# Designing a minibinder against NADH-quinone oxidoreductase subunit C

Today's target is NADH-quinone oxidoreductase subunit C from a Bacillota bacterium, and the binder is a 73-residue minibinder.

Target sequence: MPQVQVAPGQLAAVARWLKDRGFNMLVDVGGVDYLPRKPRFEVVYHLLALPQLWRLRLRVPVEEDEAEVPTVSDVWPSAAAAEREVWDLFGIRFAGHPNLTRILMPDDWVGHPLRKDYPLQGPRAQLPAHAAERNRYHAPKLPGDPPGTAGLPGGAKGGK

Starting binder sequence: SVREEIRRNLRFTLDLADYLIARDPNVEVIVTFRPEANPGLRVTITVRVYVDENGRIIIEIRIYIDPATPDDQ

Structure prediction before any mutation:
């Protein structure tokens, strides 16, 4: 599968160009935390051109200090939910997203559990006992959420 | 052949870079693939466009051919 790497500032233009070139299906969006390497984060897009069945991986390295890329939900509507998953788990923002709220973790969850520096016991180890109790809540199993890993540093790679 | 696959992917990379240059002269595109004709190789095509400190537009095109790694699957 060919891979294309571009900077965050070019993503919106690249997405539109790929759509116009026939990449009409977004299969998924994933995040990766490369700590301690820099750039720390990466957003990964899997695209498909139908009916030709051409596959393409689009990779966007993202610095920790400016952990943001433009949304591609105006190009592929299915991106909206997948981008919420990436933000929820890694804290990478999607500028212009129509509703960037948690989708896998509870609404009152603190932090981003697939970050490599997320505490093993969850935020409870870093907060007063009364505040930490809410962060031990484990959401029901959701698409892409491994059983029993909510609230722990992710052992699974964020790139899906 | 590997040469034909490199030409095809180079054309794709240059078409994308040309589109991006028209919008912003600061461009970096990296395309990586494993040739079907020789899957033991990994080919990387890089195109970088930028304005240097003297105001010149610099276009750098590089092609790397390396052994493929298992983690590119």
């Amino acid at each position: 599968m060919p891979q294309v790497q571009v900077a965050p500032g070019q993503l919106a233009a690249v997405a539109r160009w790929l759509k116009d070139r026939g990449f009409n299906m977004l299969v998924d969006v994933g995040g990766v935390d490369y700590l301690p390497r820099k750039p720390r984060f990466e957003v990964v897009y899997h695209l498909l051109a139908l009916p030709q069945l051409w596959r393409l991986r689009l990779r966007v390295p993202v610095e920790e200090d400016e952990a943001e890329v433009p949304t591609v939900s105006d190009v592929w509507p299915s991106a909206a939910a997948a981008e919420r998953e990436v933000w929820d788990l890694f804290g990478i923002r999607f500028a212009g997203h129509p509703n960037l709220t948690r989708i896998l973790m509870p609404d009152d969850w603190v932090g981003h559990p697939l970050r490599k520096d997320y505490p093993l016991q969850g935020p409870r180890a870093q907060l007063p006992a009364h505040a930490a109790e809410r962060n031990r809540y484990h959401a029901p199993k959701l698409p892409g959420d491994p059983p029993g890993t909510a609230g722990l540093p992710g052992g699974a790679k964020g790139g899906k | 052949s590997v040469r034909e696959e490199i030409r095809r992917n180079l054309r794709f990379t240059l078409d994308l870079a040309d589109y991006l240059i028209a919008r912003d002269p600061n461009v970096e595109v990296i395309v990586t693939f494993r040739p079907e004709a020789n899957p033991g190789l990994r080919v990387t095509i890089t195109v970088r466009v930028y304005v240097d400190e003297n105001g010149r537009i610099i276009i750098e095109i590089r092609i790397y051919i390396d052994p493929a790694t298992p983690d590119d699957q």

Every structure here is a computed model, and every verdict on binding comes from a computed prediction of the interface; nothing was measured in a laboratory.

## 1. p.Leu16Met/p.Val29Tyr

We began with two replacements in the binder: p.Leu16Met in its first helix and p.Val29Tyr in its first strand. Together they were predicted to diminish binding, so the starting design remained the best design so far. Leu16 had packed against the target's Trp17. Met16 reached further, touching the target's Val4, Val14 and Trp17, while Tyr29 swapped a light touch on Val4 and Gln5 for contact with Val6. The binder's Val31, however, lost its contact with the target's Val4. More contacts did not mean a better prediction, and the contacts alone don't explain why.

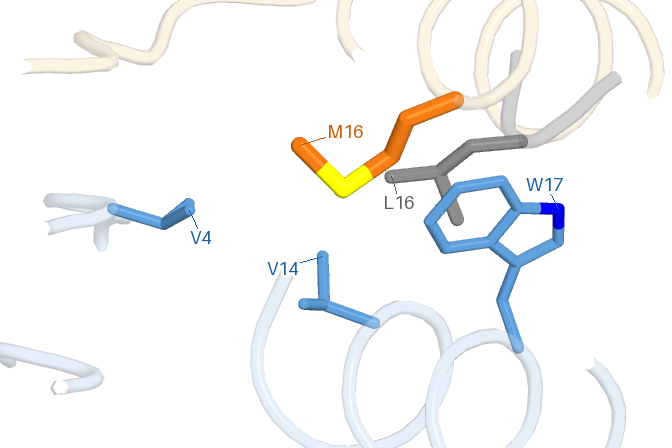
Close-up of p.Leu16Met, old side chain gray and new one orange, with the target's Val4, Val14 and Trp17 in blue. These views use one predicted model apiece and draw its polar contacts as dashes; some don't hold up in repeat predictions, and the text doesn't count them.

## 2. p.Asp15Gln/p.Tyr19Trp/p.Glu28Gln/p.Ile30Val

The second design carried four replacements: p.Asp15Gln and p.Tyr19Trp in the first helix, p.Glu28Gln and p.Ile30Val in the first strand. It was predicted to diminish binding greatly and was set aside. The model could no longer place the binder reliably, so there were no new contacts to read. In the best design so far, Asp15 formed a salt bridge with the target's Arg21 and Tyr19 lay against the target's Ala13 and Trp17. Gln15 is uncharged and cannot keep that salt bridge, which may have contributed, but four changes came at once and none can be blamed alone.

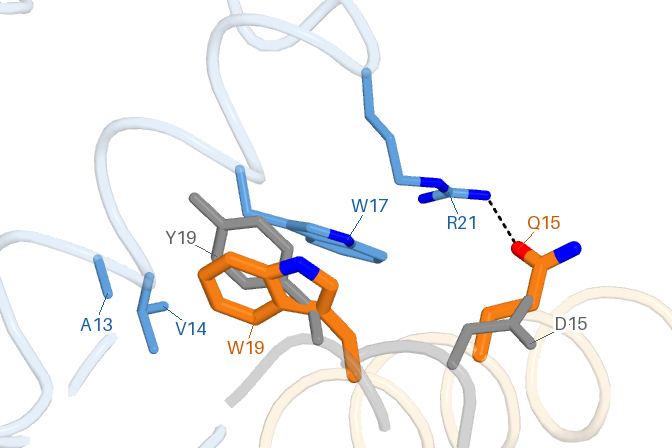
Close-up of p.Tyr19Trp and p.Asp15Gln, with the target's Ala13, Val14, Trp17 and Arg21.

## 3. p.Val27Phe

Next came a single replacement, p.Val27Phe, at the start of the binder's first strand. It was predicted to boost binding, and it became the best design so far. Val27 had only grazed the target's Gln10; Phe27 packed firmly against it. The likely reason is size: phenylalanine offers more surface to cover that glutamine than valine does. Since this replacement stood alone, the predicted gain belongs to it.

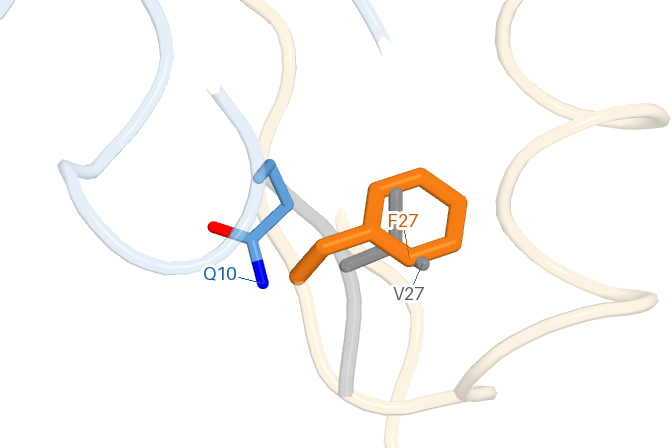
Close-up of p.Val27Phe, with the target's Gln10.

## 4. p.Phe12Ile/p.Leu16Ile

Building on Phe27, the fourth design changed two residues of the first helix, p.Phe12Ile and p.Leu16Ile. Binding was predicted to diminish, and neither was kept. Phe12 had touched five target residues: Val4, Trp17, Leu18, Arg21 and Leu56. Ile12 kept only a light touch on Trp17. Ile16 did gain the target's Val4 alongside Trp17, but the salt bridge between the binder's Asp15 and the target's Arg21 disappeared. Isoleucine is probably too small to fill the space of the aromatic ring at position 12, though the pair was not tested separately.

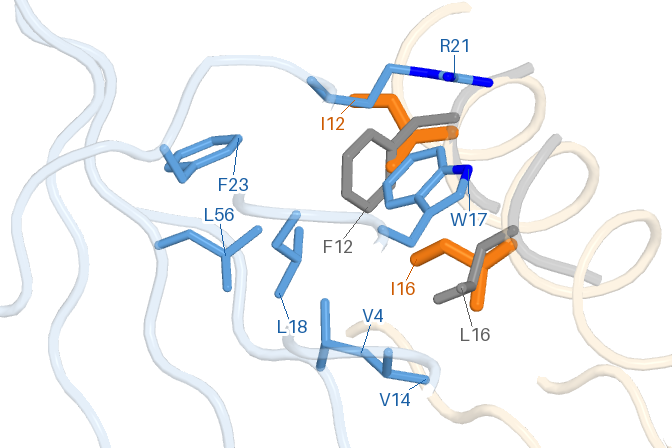
Close-up of p.Phe12Ile and p.Leu16Ile, with the target's Val4, Val14, Trp17, Leu18, Arg21, Phe23 and Leu56.

## 5. p.Ile30Tyr

The fifth design had one replacement, p.Ile30Tyr, in the middle of the first strand. It was predicted to diminish binding, and Ile30 stayed. Yet the listed contacts were the same before and after: the backbone of residue 30 hydrogen-bonded to the backbone of the target's Gln5, and the side chain packed against that same residue. The contacts, then, do not explain the drop.

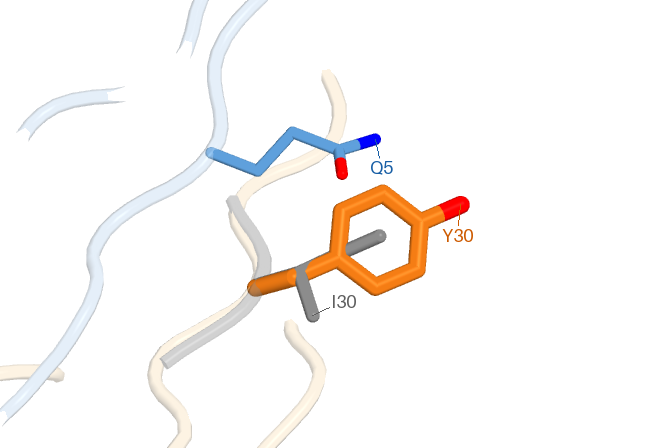
Close-up of p.Ile30Tyr, with the target's Gln5.

## 6. p.Leu20Asn/p.Ile30Leu

Two replacements followed, p.Leu20Asn in the first helix and p.Ile30Leu in the first strand. The pair was predicted to diminish binding greatly, and the best design so far was unchanged. Leu20 had rested on the target's Val14, and Ile30 had paired with Gln5; in the new model the binder had no dependable position. Asparagine is polar and a poor match for a valine, which may be part of the answer, but the design does not separate it from the change at position 30.

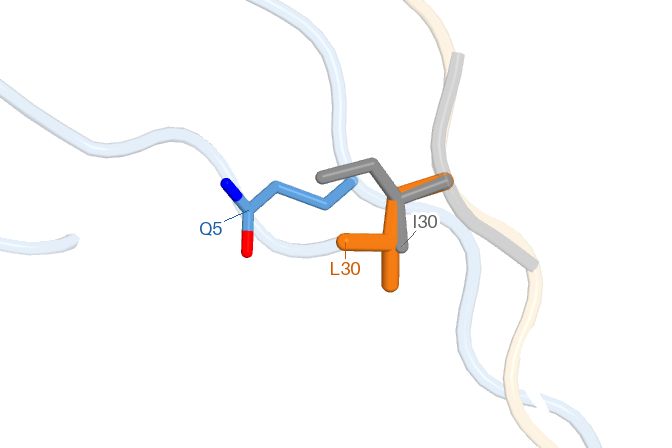
Close-up of p.Ile30Leu, the variant laid onto the earlier design's pose, with the target's Gln5.

## 7. p.Phe12Trp/p.Leu16Gly/p.Leu20Val/p.Arg23Ala

This design changed four residues along the first helix: p.Phe12Trp, p.Leu16Gly, p.Leu20Val and p.Arg23Ala. It was predicted to diminish binding greatly and went no further. Before, Phe12 and Leu16 covered the target's Trp17, Leu20 covered Val14, and Arg23 lay on Ala13. Afterwards no trustworthy placement remained. Three of the four replacements made the side chain smaller, so lost nonpolar surface is a reasonable suspicion. Trp12 cannot be judged from this mixture.

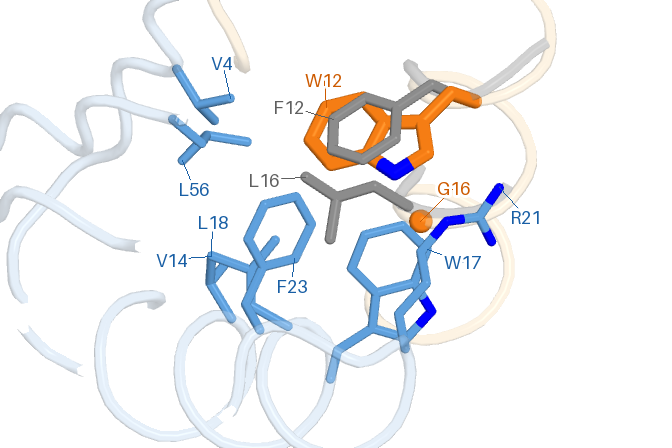
Close-up of p.Phe12Trp and p.Leu16Gly, the variant laid onto the earlier design's pose, with the target's Val4, Val14, Trp17, Leu18, Arg21, Phe23 and Leu56.

## 8. p.Phe33Tyr

A single replacement again: p.Phe33Tyr, towards the end of the first strand. Predicted binding was essentially unchanged, and the best design so far kept Phe33. Both side chains packed against the target's Pro2. Elsewhere, the binder's Leu16 gained the target's Val14 while its Val31 lost Val4. The two residues share an aromatic ring, which is probably what matters against this proline; the added hydroxyl made no visible difference.

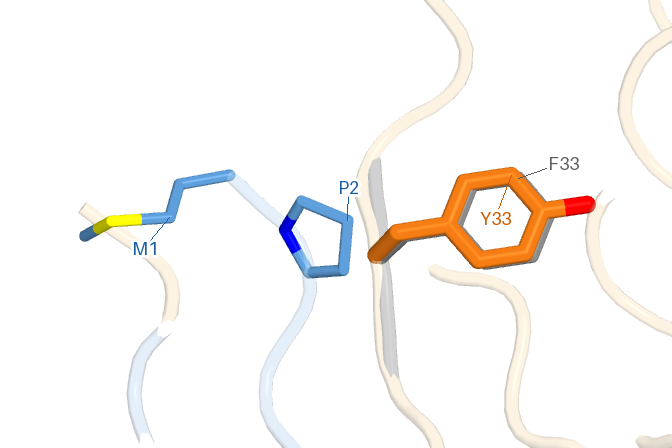
Close-up of p.Phe33Tyr, with the target's Met1 and Pro2.

## 9. p.Val31Gln

The ninth design carried p.Val31Gln, also in the first strand. It was predicted to diminish binding, so Val31 remained. Gln31 still lay against the target's Val4, as Val31 had. Around it, the binder's Phe12 traded the target's Leu18 and Leu56 for Phe23, and Leu16 picked up Val14. A polar glutamine probably suits a nonpolar valine neighbor less well than valine did.

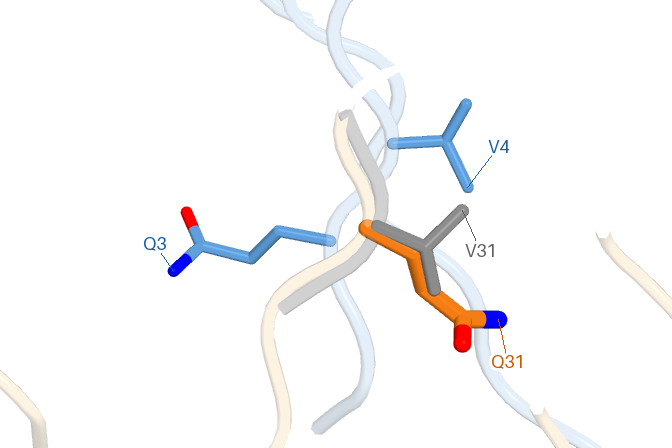
Close-up of p.Val31Gln, with the target's Gln3 and Val4.

## 10. p.Phe12Tyr/p.Asp15Ser/p.Leu20Ile/p.Glu28Ile

Four replacements arrived together: p.Phe12Tyr, p.Asp15Ser and p.Leu20Ile in the first helix, and p.Glu28Ile in the first strand. Binding was predicted to diminish greatly, and all four were dropped. Phe12's broad contact, Asp15's salt bridge with the target's Arg21 and Leu20's packing on Val14 could no longer be traced, because the binder's placement was uncertain. Serine has no charge to offer Arg21, a plausible contributor, but the four effects cannot be pulled apart.

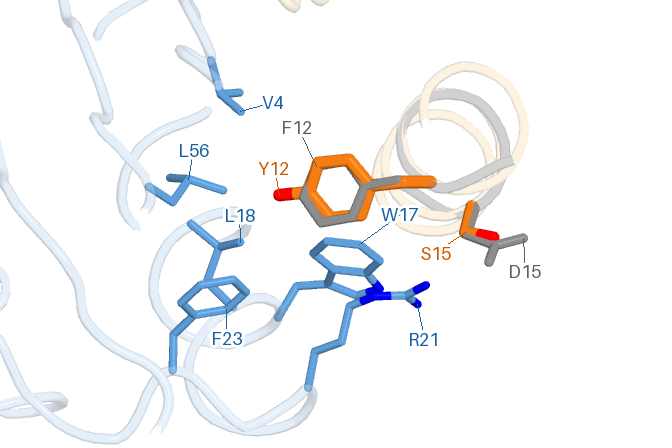
Close-up of p.Phe12Tyr and p.Asp15Ser, the variant laid onto the earlier design's pose, with the target's Val4, Trp17, Leu18, Arg21, Phe23 and Leu56.

## 11. p.Tyr19Phe/p.Arg23Lys/p.Asp24Tyr/p.Phe33Tyr

The next four were p.Tyr19Phe and p.Arg23Lys in the first helix, p.Asp24Tyr in the loop after it, and p.Phe33Tyr in the first strand. Overall, predicted binding held level, and the best design so far stood. Phe19 kept Tyr19's contacts with the target's Ala13 and Trp17, and Tyr33 stayed on Pro2. Lys23 touched Ala13 more weakly than Arg23 had. Tyr24 was the newcomer: its side chain hydrogen-bonded to the backbone of the target's Gly9 and packed on Gln10 and Ala13, where Asp24 had made no steady contact. Position 19 seems to need its ring more than its hydroxyl.

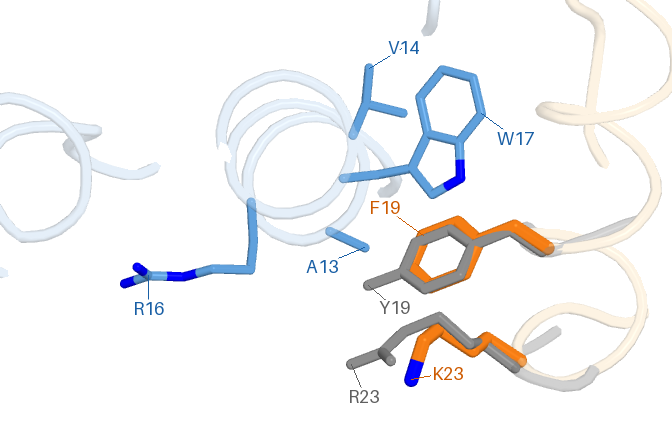
Close-up of p.Tyr19Phe and p.Arg23Lys, with the target's Ala13, Val14, Arg16 and Trp17.

## 12. p.Tyr19Gln

Position 19 came up again, this time alone, as p.Tyr19Gln. The replacement was predicted to diminish binding greatly, and Tyr19 was retained. Gln19 still touched the target's Trp17 but lost Ala13, and a new contact between the binder's Leu16 and the target's Val14 did not compensate. Glutamine is polar and has no ring, so it probably makes a poorer partner for this nonpolar pair.

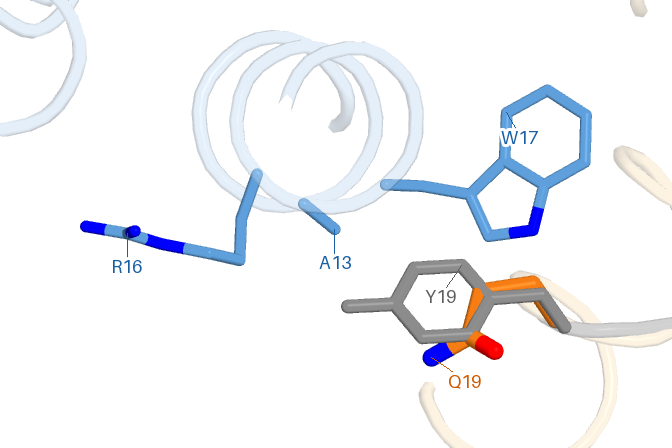
Close-up of p.Tyr19Gln, with the target's Ala13, Arg16 and Trp17.

## 13. p.Asn9Tyr/p.Asp15Phe/p.Leu16Tyr/p.Thr32His

This design combined p.Asn9Tyr, p.Asp15Phe and p.Leu16Tyr in the first helix with p.Thr32His in the first strand. It was predicted to diminish binding greatly, and nothing was carried forward. Previously Asn9 had brushed the target's Pro2, Asp15 had bridged to Arg21, Leu16 had packed on Trp17, and Thr32 had paired with Gln3, backbone to backbone. The new model gave no reliable placement. Phe15 lacks the charge for Arg21, one possible cause among four changes.

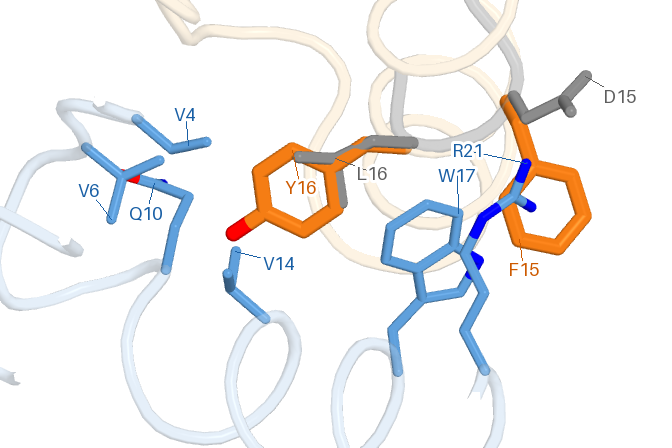
Close-up of p.Leu16Tyr and p.Asp15Phe, the variant laid onto the earlier design's pose, with the target's Val4, Val6, Gln10, Val14, Trp17 and Arg21.

## 14. p.Asn9Tyr/p.Glu53Asp

Here p.Asn9Tyr returned, paired with p.Glu53Asp in a loop. The pair was predicted to boost binding and became the best design so far. Asn9 had only skimmed the target's Pro2; Tyr9 packed squarely on it. Residue 53 had no steady contact with the target in either form. Some contacts were lost: the binder's Phe12 with Leu56, Arg23 with Ala13, and Val31 with Val4. An aromatic ring against proline is the likeliest source of the gain, though the two replacements were not separated.

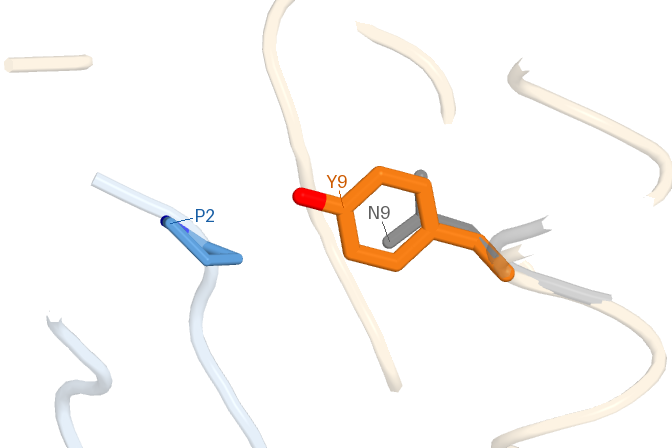
Close-up of p.Asn9Tyr, with the target's Pro2.

## 15. p.Tyr19Gly/p.Phe33Met

With Tyr9 and Asp53 now in place, the next design changed p.Tyr19Gly in the first helix and p.Phe33Met in the first strand. Binding was predicted to diminish greatly, and both were discarded. Gly19 barely met the target's Trp17 and lost Ala13, while Met33 still covered Pro2. The binder's Leu20 exchanged Gln10 for Ala13, and the backbone of its Asn26 lost a hydrogen bond to Gln10. Glycine has no side chain to cover Trp17, which probably hurt, although Met33 may have contributed.

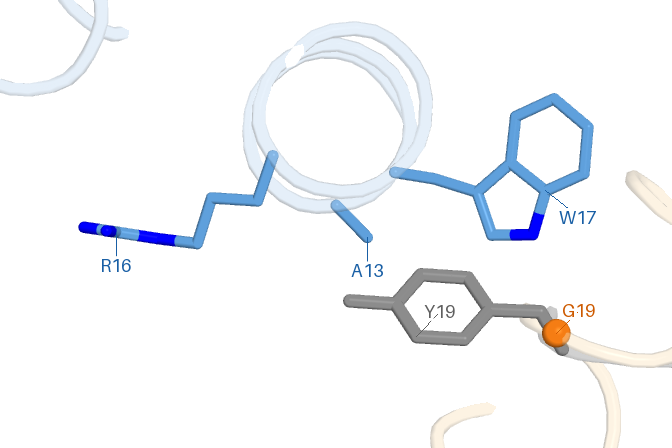
Close-up of p.Tyr19Gly, with the target's Ala13, Arg16 and Trp17.

## 16. p.Phe12Tyr/p.Asp15Asn/p.Leu16Met/p.Glu28Arg

Four replacements again: p.Phe12Tyr, p.Asp15Asn and p.Leu16Met in the first helix, with p.Glu28Arg in the first strand. This design was predicted to diminish binding greatly, leaving the best design so far as it was. Phe12 had packed on the target's Val4, Trp17 and Leu18, and Asp15 had bridged to Arg21; now the binder's position was unclear. Asparagine is close to aspartate in size but carries no charge, so a lost salt bridge may again have played a part.

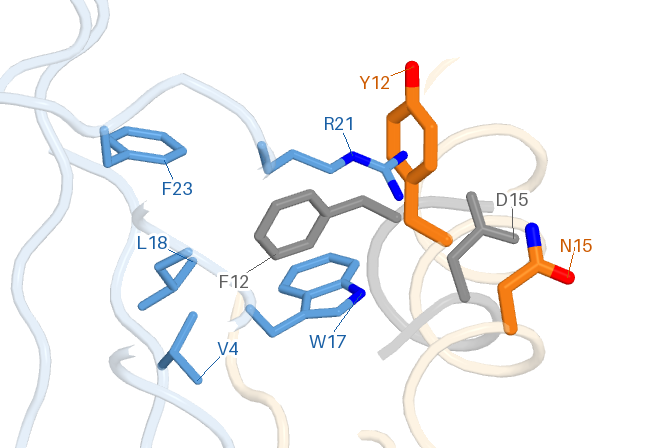
Close-up of p.Phe12Tyr and p.Asp15Asn, the variant laid onto the earlier design's pose, with the target's Val4, Trp17, Leu18, Arg21 and Phe23.

## 17. p.Arg23Leu/p.Val31Trp

Next came p.Arg23Leu, late in the first helix, and p.Val31Trp in the first strand. The pair was predicted to diminish binding greatly and was rejected. Position 23 merely brushed the target's Ala13 before and after. Trp31 went from Val31's light touch on Gln3 and Val4 to firm packing on Val4 and Leu56. Meanwhile the binder's Phe12 lost Val4 and its Leu20 lost Gln10. The bulky tryptophan may have gained its contacts at its neighbors' expense.

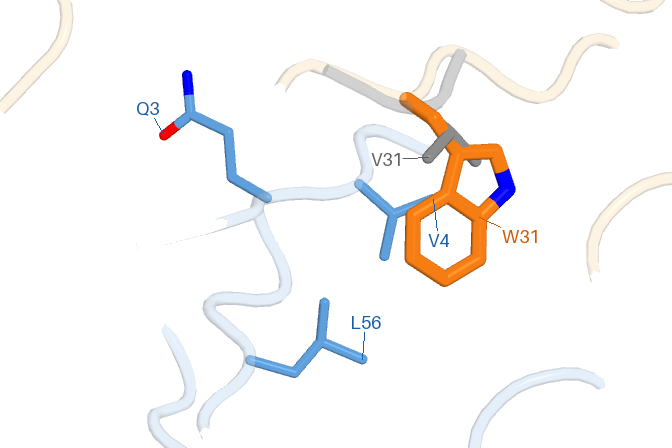
Close-up of p.Val31Trp, the old binder laid onto the new pose, with the target's Gln3, Val4 and Leu56.

## 18. p.Phe12Trp/p.Ala17Val/p.Ala22Pro/p.Asp66Glu

This design placed p.Phe12Trp, p.Ala17Val and p.Ala22Pro in the first helix and p.Asp66Glu in the third strand. It was predicted to boost binding and became the best design so far. Trp12 packed on the same target residues as Phe12: Val4, Trp17 and Leu18. The other three positions had no steady contact with the target before or after, and two links to Gln10 were lost, from the binder's Leu20 and from the backbone of Asn26. Trp12's larger aromatic surface may have helped, but the contacts do not settle which replacement mattered.

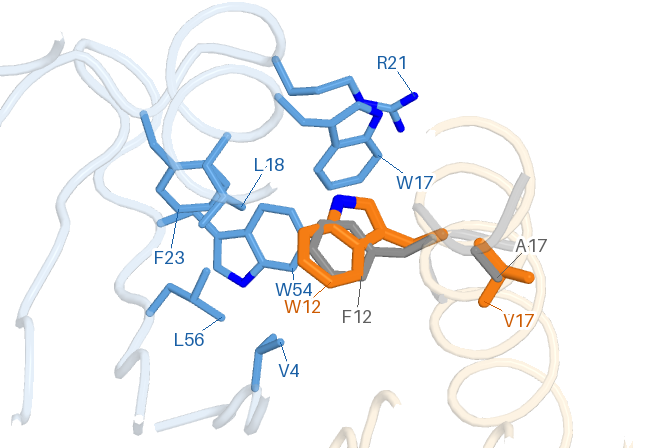
Close-up of p.Phe12Trp and p.Ala17Val, with the target's Val4, Trp17, Leu18, Arg21, Phe23, Trp54 and Leu56.

## 19. p.Trp12Tyr/p.Thr32His

The last design made p.Trp12Tyr in the first helix and p.Thr32His in the first strand. It was predicted to diminish binding greatly, and the previous design stood. Tyr12 kept the target's Trp17 and added Arg21, but lost Val4 and Leu18. His32 kept the backbone pairing with Gln3 and also packed on it, and the binder's Leu20 regained Gln10. Tyrosine's smaller, more polar side chain probably suited the nonpolar Val4 and Leu18 less well, though His32 was changed alongside it.

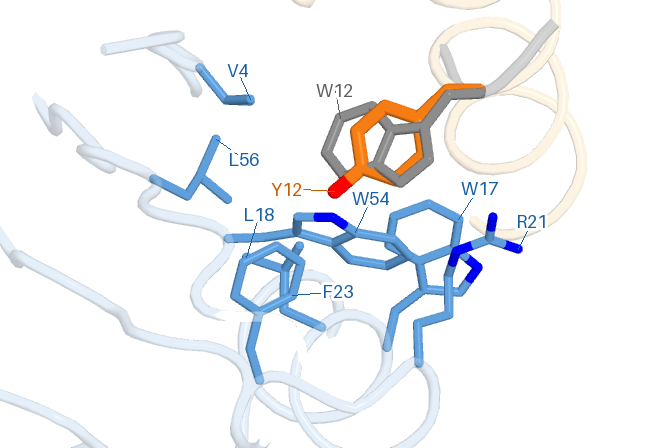
Close-up of p.Trp12Tyr, with the target's Val4, Trp17, Leu18, Arg21, Phe23, Trp54 and Leu56.

## The final design

The overall best was therefore the design carrying p.Asn9Tyr, p.Phe12Trp, p.Ala17Val, p.Ala22Pro, p.Val27Phe, p.Glu53Asp and p.Asp66Glu. Its binding was predicted to be far better than the starting design's, and its modelled interface was confident.

Final binder sequence: SVREEIRRYLRWTLDLVDYLIPRDPNFEVIVTFRPEANPGLRVTITVRVYVDDNGRIIIEIRIYIEPATPDDQ

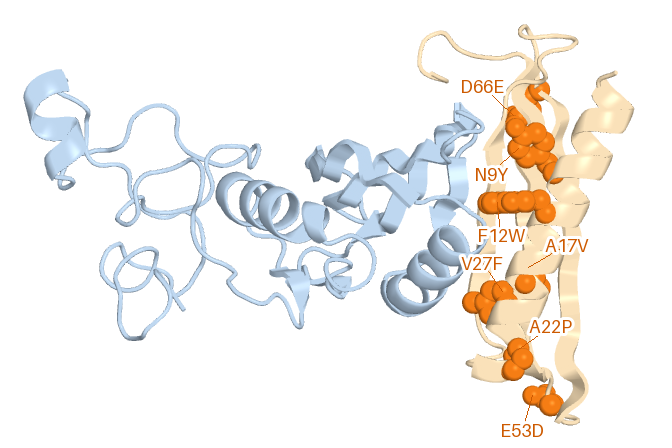
The whole final complex, target pale blue and binder pale orange, with the side chains that differ from the start as orange spheres.

## What this target wants from a binder

The predictions favor a first helix that lays nonpolar and aromatic side chains over the target's Trp17 and its neighbors. Position 12 favors a large aromatic: Trp appeared in the final design, although it also appeared in one failed mixture, while Ile and Tyr occurred only in weaker designs. Position 19 favors an aromatic ring. Tyr and Phe both served, Gln alone was costly, and Gly and Trp appeared only in failed combinations. Leu is the safe choice at positions 16 and 20, though its replacements there were never tested alone.

At position 15, keep Asp facing the target's Arg21. Every design that replaced it was predicted to be far worse, always with other changes present.

Along the first strand, Phe27 against Gln10 is the clearest single gain. Keep Ile30 and Val31, since Tyr at 30 and Gln at 31 each lowered predicted binding alone. Keep Thr32 too, with more doubt, because His was tried only in company. For the target's Pro2, favor aromatics: Phe or Tyr at position 33, and probably Tyr at position 9.

What to avoid is polar or undersized side chains over the nonpolar patch, loss of the charge facing Arg21, and bulk that may crowd its neighbors, as Trp31 perhaps did. And do not simply count contacts: several designs gained some and were still predicted to bind less well.